Sequence variants of a minibinder against Chloroflexus NADH dehydrogenase

This site on NADH dehydrogenase from Chloroflexus posed a problem of mixed chemistry. Its strands and loops carried aliphatic, aromatic and sulfur-containing side chains, with acidic groups close by. A binder had to cover nonpolar surface while compensating any polar groups that it deprived of water.

The target sequence was: MAVVELTVCRLCARSRPDIWQTLARLRTAHPNELHIVELDCMAACDDVPAIMIEYDYYPRVTPQQLIELIESRLKAIAAS

The starting design was an 85-residue minibinder: NSPFSKMTERELELALIIDVKITKHLLERNRSKLSKKTIREIEDAIAYDEDFLLNGSPSKSLLQVVEEFAEFNRTIMARARREAQ

In silico complex, binder last:
């Protein structure tokens, strides 16, 4: 089964409950297609909140952008 | 004793990948404010870590490389802040 891997920095996003709420909703909606990896950040967090989807980096994401990016990747996997 | 010693190999790999990408983004955002020396040091560190991700190293473990990059990032951020003032 194809899976979208999302990587998020736990430390850089700790003051963004809107991001964590959005991640929880996405995980619940796509439990078999979305794998979320939470890491501690090793770099300065001027791009908070930053995510990586597969190996594509997205700085300063909003909750809506995060939804759109993940939904788009899930549609692409379903179409292939 | 390292906070990274409890991470799996996959977690360490992802941490290095995302840190390299964050560092590249911060470099490009601040390039005009940084000295040539600072830019070169950041670019060299990025290139080393990218080569490690692709080819590995016979002399360093992934944990060692992650720990080294974390220390370099702490050092370079202090220098970058001073230069950006």

All structures and outcomes were computed rather than measured, with the effect of each replacement inferred from a predicted interface. Each step was compared with the parent sequence, meaning the best design up to that point.

Given I18F, the variant was expected to far surpass the starting design in binding the target. The start, with Ile18 in helix 1, could not be placed reliably on the target. Phe18 lay against target residues Thr7, Cys9, Ala50, Ile51, Met52 and Tyr57, suggesting that its broad ring anchored the helix on these largely nonpolar strands. The variant became the parent sequence.

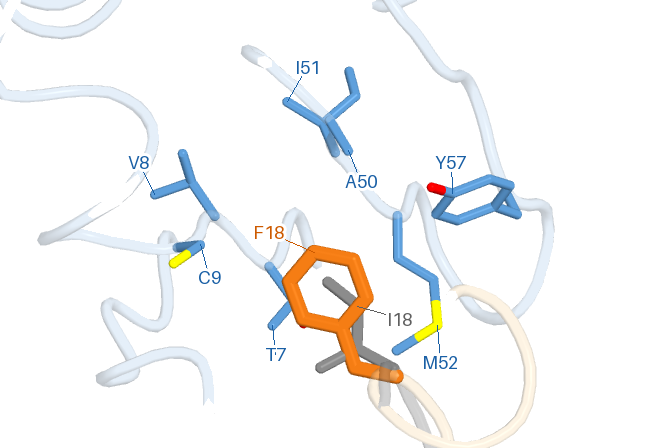
I18F is shown near target Cys9, Met52 and Tyr57, with the old side chain gray, the new one orange and target residues blue. Each close-up shows one of several predicted models, with close polar atoms joined by dashes; the discussion ignores those that don't recur across predictions.

With R81W introduced into helix 3, binding was predicted to weaken. Arg81 had formed a salt bridge with target Asp46 and rested against target Ala44, hydrogen bonding to its backbone. Trp81 only grazed Asp46, and binder His25 lost its hydrogen bond to target Asp47. The missing polar interactions probably explained the decline, and Arg81 was kept.

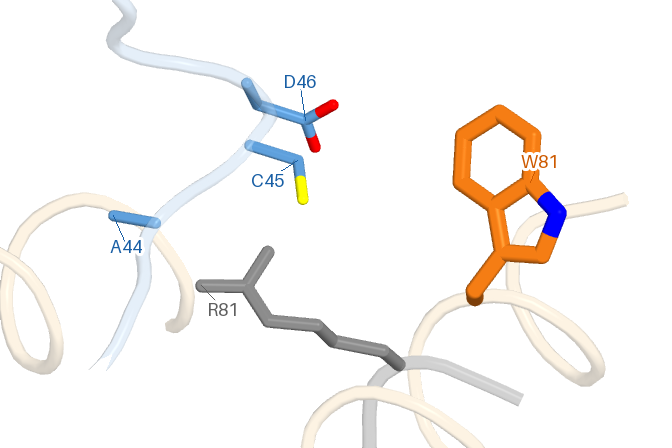
R81W is shown with target Ala44, Cys45 and Asp46.

As a variant of the parent sequence, D19W was modelled as a weaker binder. Asp19 in helix 1 had both touched target Met42 and hydrogen bonded to its backbone. Tryptophan kept only the packing, while binder Ala15 gained contact with target Leu39. Nonpolar contact apparently could not make up for the backbone bond, so Asp19 stayed.

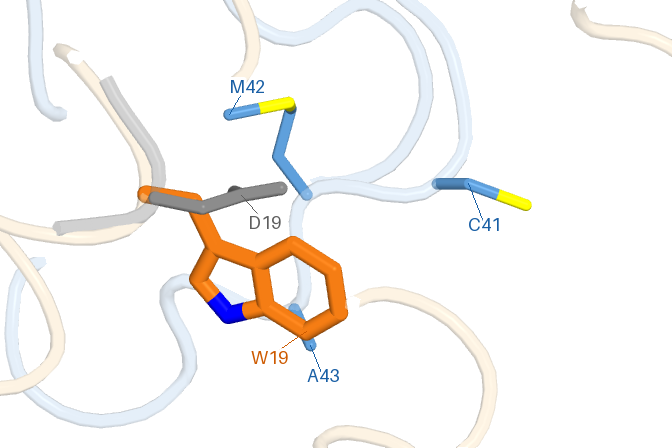
D19W is shown with target Cys41, Met42 and Ala43.

The prediction for L14I was strongly affinity-reducing. Leu14 in helix 1 had rested on target Val37, whereas the variant had no dependable binding position. Isoleucine is the same size as leucine but branches nearer the backbone, so shape may have mattered here. The replacement was dropped.

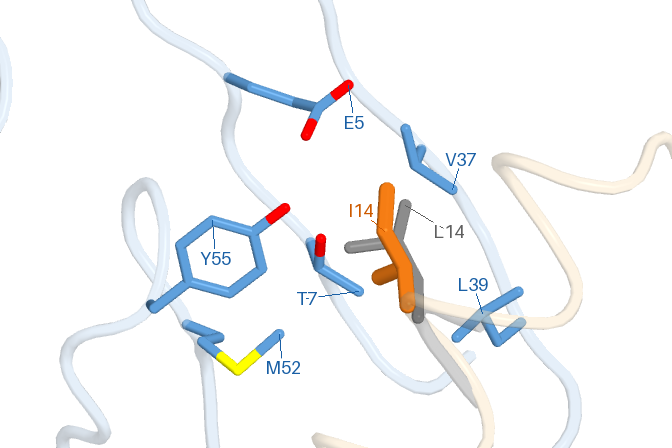
L14I is shown near target Val37, Leu39 and Tyr55.

Put simply, V66L was predicted to leave the binder sticking about as tightly as before. Val66 in helix 3 had touched target Met42, while Leu66 made no consistent contact with the target. That contact seemed to contribute little, and the parent sequence was retained.

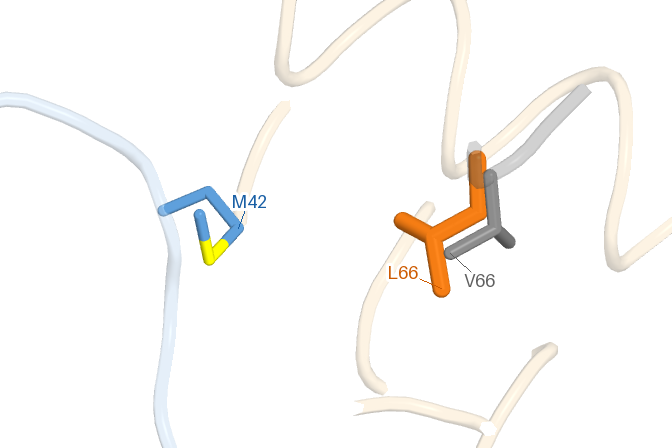
V66L is shown with target Met42.

As far as predicted binding went, L26F was beneficial. Leu26 in helix 1 had only brushed target Ala44 and Asp46, and Phe26 made just a glancing contact with Asp46. These contacts did not explain the gain. Phe26 was carried forward alongside Phe18.

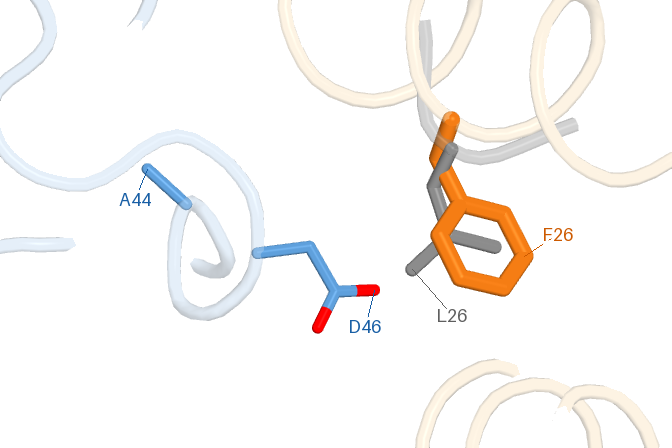
L26F is shown with target Ala44 and Asp46.

Given F18L, the variant was expected to bind less well than the parent sequence. Leu18 still reached target Met52 and Tyr57, but lost the ring's contacts with Thr7, Val8, Cys9, Ala50 and Ile51. Binder Lys21 also lost contact with target Tyr55. Like isoleucine, leucine appeared unable to span this patch, and Phe18 stayed.

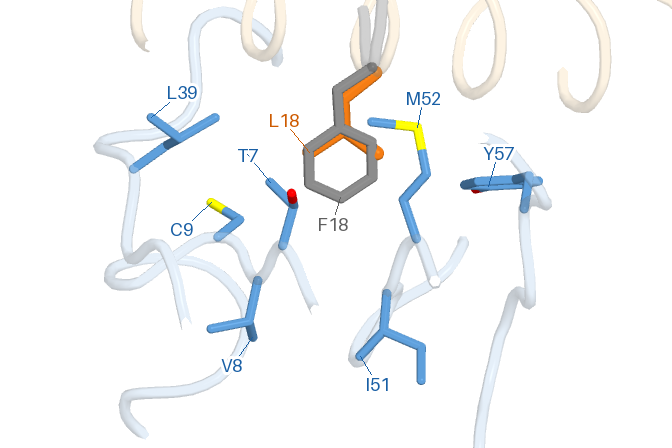
F18L is shown near target Thr7, Cys9, Met52 and Tyr57.

With L14G introduced, binding was predicted to weaken sharply. Glycine removed the side chain that had met target Val37, and no reliable complex emerged. Glycine can also destabilize a helix, but the similar result with isoleucine pointed to a need for leucine's particular fit. Leu14 was kept.

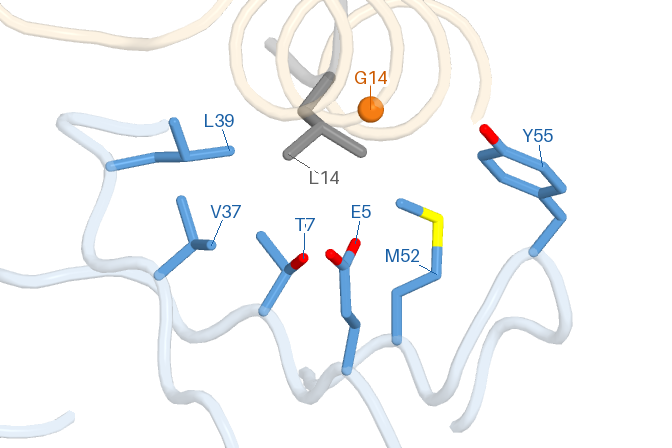
L14G is shown near target Val37, Leu39 and Tyr55.

As a variant of the parent sequence, H25I was modelled as a much weaker binder. His25 in helix 1 had hydrogen bonded to target Asp47 and lain against Asp47, Tyr57 and Pro59. With isoleucine, the binder's placement became uncertain, plausibly because a hydrocarbon side chain offered the carboxylate no partner. His25 remained.

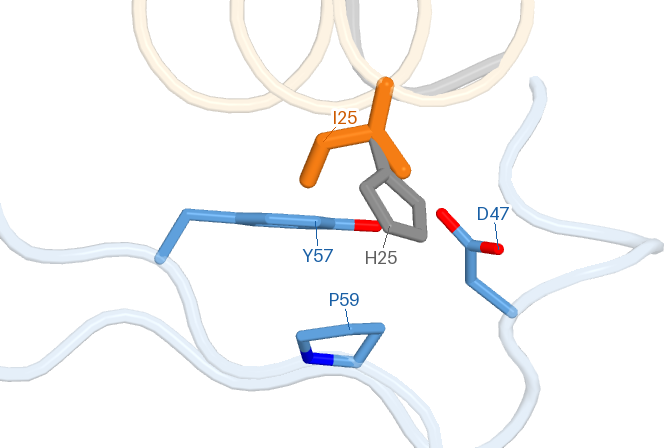
H25I is shown overlaid on the parent sequence's pose, with target Asp47, Tyr57 and Pro59.

The prediction for R10F was strongly affinity-reducing. Arg10 in helix 1 had made a salt bridge to target Glu5 and lain along target Tyr55, to which it also hydrogen bonded. Phe10 merely skimmed target Glu5 and Val37. Binder Leu14 gained contact with target Tyr55, and binder Ile22 with target Ala43, but these apparently could not offset the polar losses. Arg10 was retained.

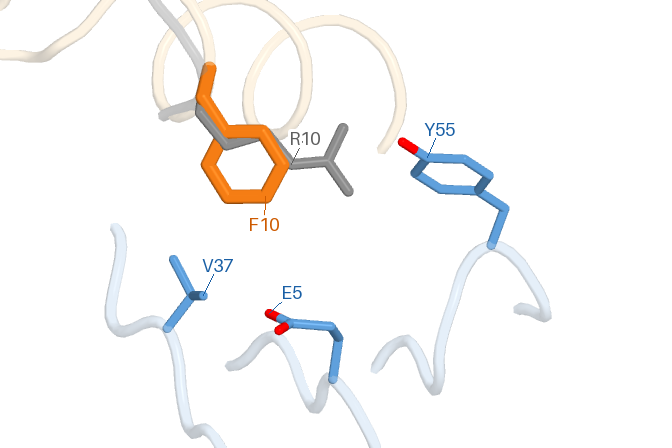
R10F is shown with target Glu5, Val37 and Tyr55.

Put simply, R81W, repeated on the parent sequence that now carried Phe26, left predicted binding about the same. Here Arg81 had only marginal contact with target Ala43 and Cys45, and Trp81 settled against target Cys45 and Asp46. Unlike in the earlier step, the arginine had no salt bridge or hydrogen bond to lose, which may explain the different outcome. The replacement was not adopted.

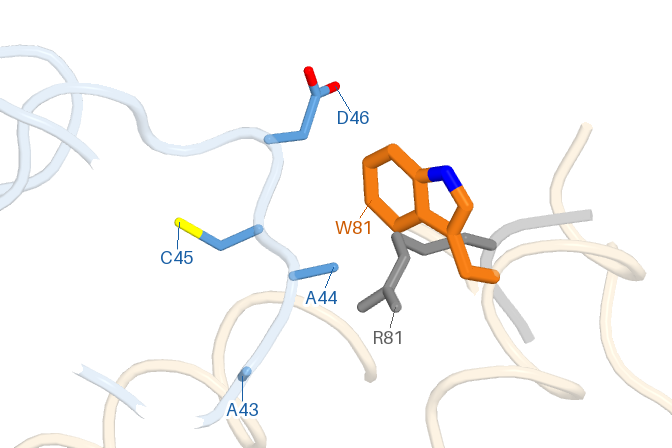
R81W is shown with target Ala43, Ala44, Cys45 and Asp46.

As far as predicted binding went, R29H was detrimental. Arg29 in helix 1 had formed a salt bridge with target Asp47, despite lying near the positive charge of target Arg60. The shorter, mostly neutral histidine held no lasting contact, although binder Arg81 regained its hydrogen bond to the backbone of target Ala44. The salt bridge seemed to outweigh any repulsion, and Arg29 stayed.

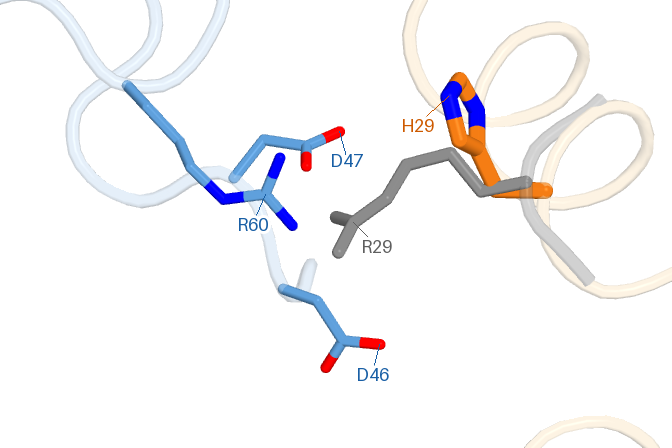
R29H is shown with target Asp46, Asp47 and Arg60.

Given I22A, the variant was expected to surpass the parent sequence in binding. Ala22 in helix 1 kept isoleucine's contacts with target Ala44 and Tyr57 and added Ala43. Binder Ala15 reached target Leu39, and binder Phe18 and Asp19 both reached target Cys41, though Phe18 lost target Val8. The smaller side chain probably let the helix sit closer to the target loop. This variant became the parent sequence.

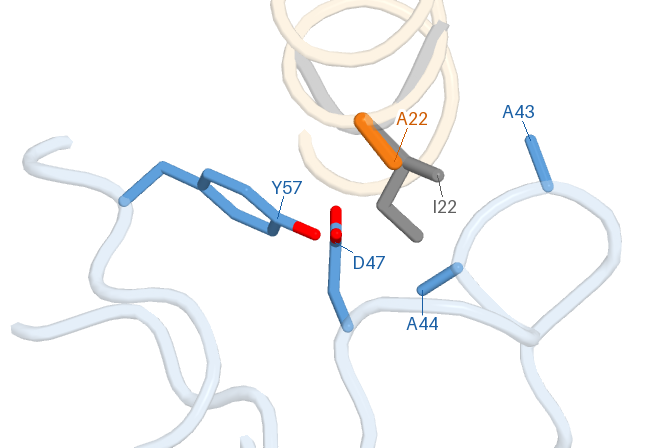
I22A is shown with target Ala43, Ala44, Asp47 and Tyr57.

With F4I introduced, binding was predicted to stay about the same. Phe4, in a loop near the binder's N-terminus, had leaned on target Met42, whereas Ile4 found no regular partner. Binder Ala15 also lost contact with target Leu39. Neither contact appeared essential, and the parent sequence was unchanged.

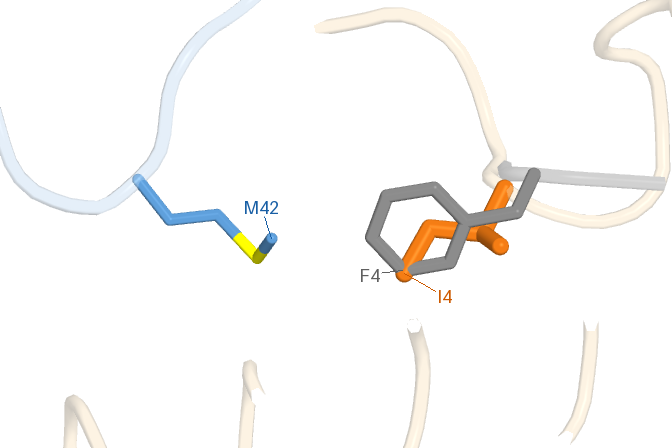
F4I is shown with target Met42.

As a variant of the parent sequence, A22L was modelled as a weaker binder. Leu22 kept target Tyr57 but exchanged Ala43 and Ala44 for Cys45. Binder Phe18 lost target Cys9 and Cys41, and binder Asp19 also lost Cys41, while binder Asn73 gained target Ala43. As with isoleucine, bulk here seemed to hold the neighboring residues away from the target. Ala22 was kept.

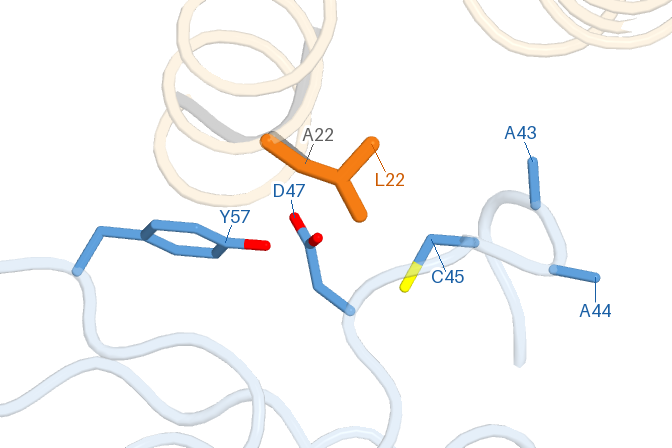
A22L is shown near target Ala43, Ala44, Cys45 and Tyr57.

The prediction for A70G was roughly affinity-neutral. Alanine and glycine at this helix 3 position both made only faint contact with target Met42, so the methyl group probably added little to the interface. Ala70 remained.

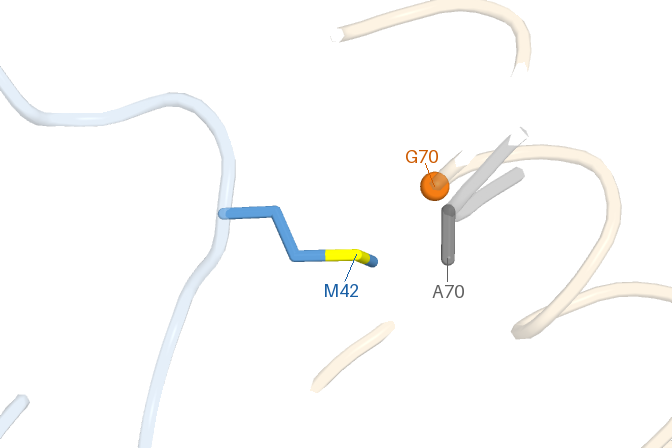
A70G is shown with target Met42.

Put simply, H25R was expected to leave the binder sticking much as before. Arg25 replaced histidine's hydrogen bond to target Asp47 with a salt bridge and kept contact with target Pro59. However, it lost target Tyr57 and came near the like charge of target Arg60, and binder Arg29 lost its own bridge to Asp47. The gains and losses may have cancelled, and His25 was retained.

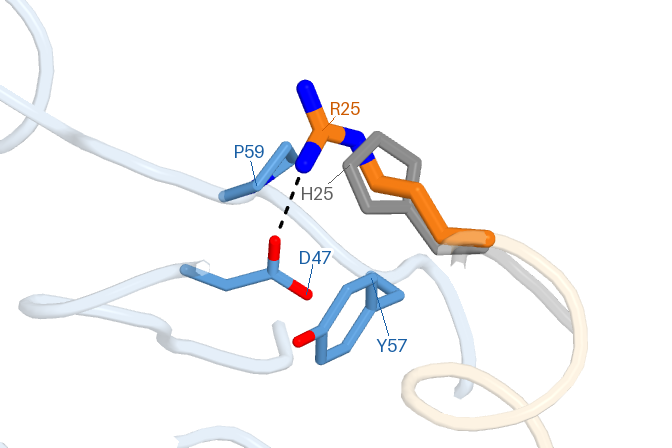
H25R is shown with target Asp47, Tyr57 and Pro59.

The best design overall carried I18F, I22A and L26F. It had a confidently modelled interface and was predicted to bind far better than the start.

Its sequence was: NSPFSKMTERELELALIFDVKATKHFLERNRSKLSKKTIREIEDAIAYDEDFLLNGSPSKSLLQVVEEFAEFNRTIMARARREAQ

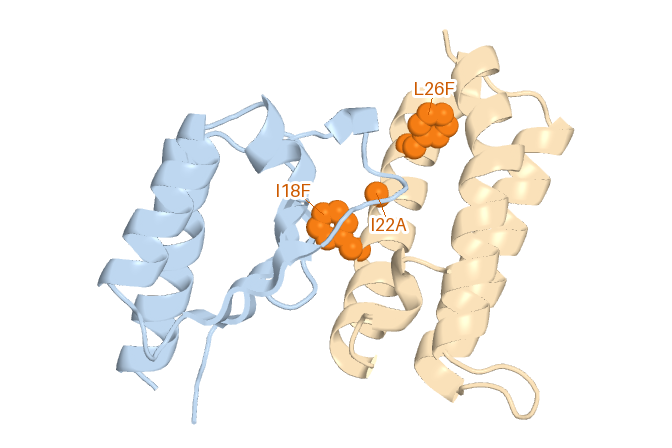
The final complex is shown with the target pale blue, the binder pale orange and the side chains that differ from the start as orange spheres.

The predictions favored an interface carried mainly by binder helix 1, with Phe69 and Asn73 of helix 3 also meeting the target loop around Met42. In the nonpolar center, they favored phenylalanine at position 18 to span the strands, leucine at 14 against target Val37, and a small side chain at 22 beside target Ala43 and Ala44. Phenylalanine was preferred at 26 for reasons the contacts did not reveal. Around this center, the predictions favored polar partners: binder Arg10 for target Glu5 and Tyr55, binder Asp19 for the target loop's backbone, and binder Arg29 with histidine or arginine at 25 for target Asp47.

Binder positions 4, 66 and 70 tolerated the replacements tried, while the result at 81 depended on the parent sequence. The predictions disfavored isoleucine or leucine at 18 and 22, isoleucine or glycine at 14, histidine at 29, and hydrophobic side chains in place of the polar contacts at 10, 19 and 25.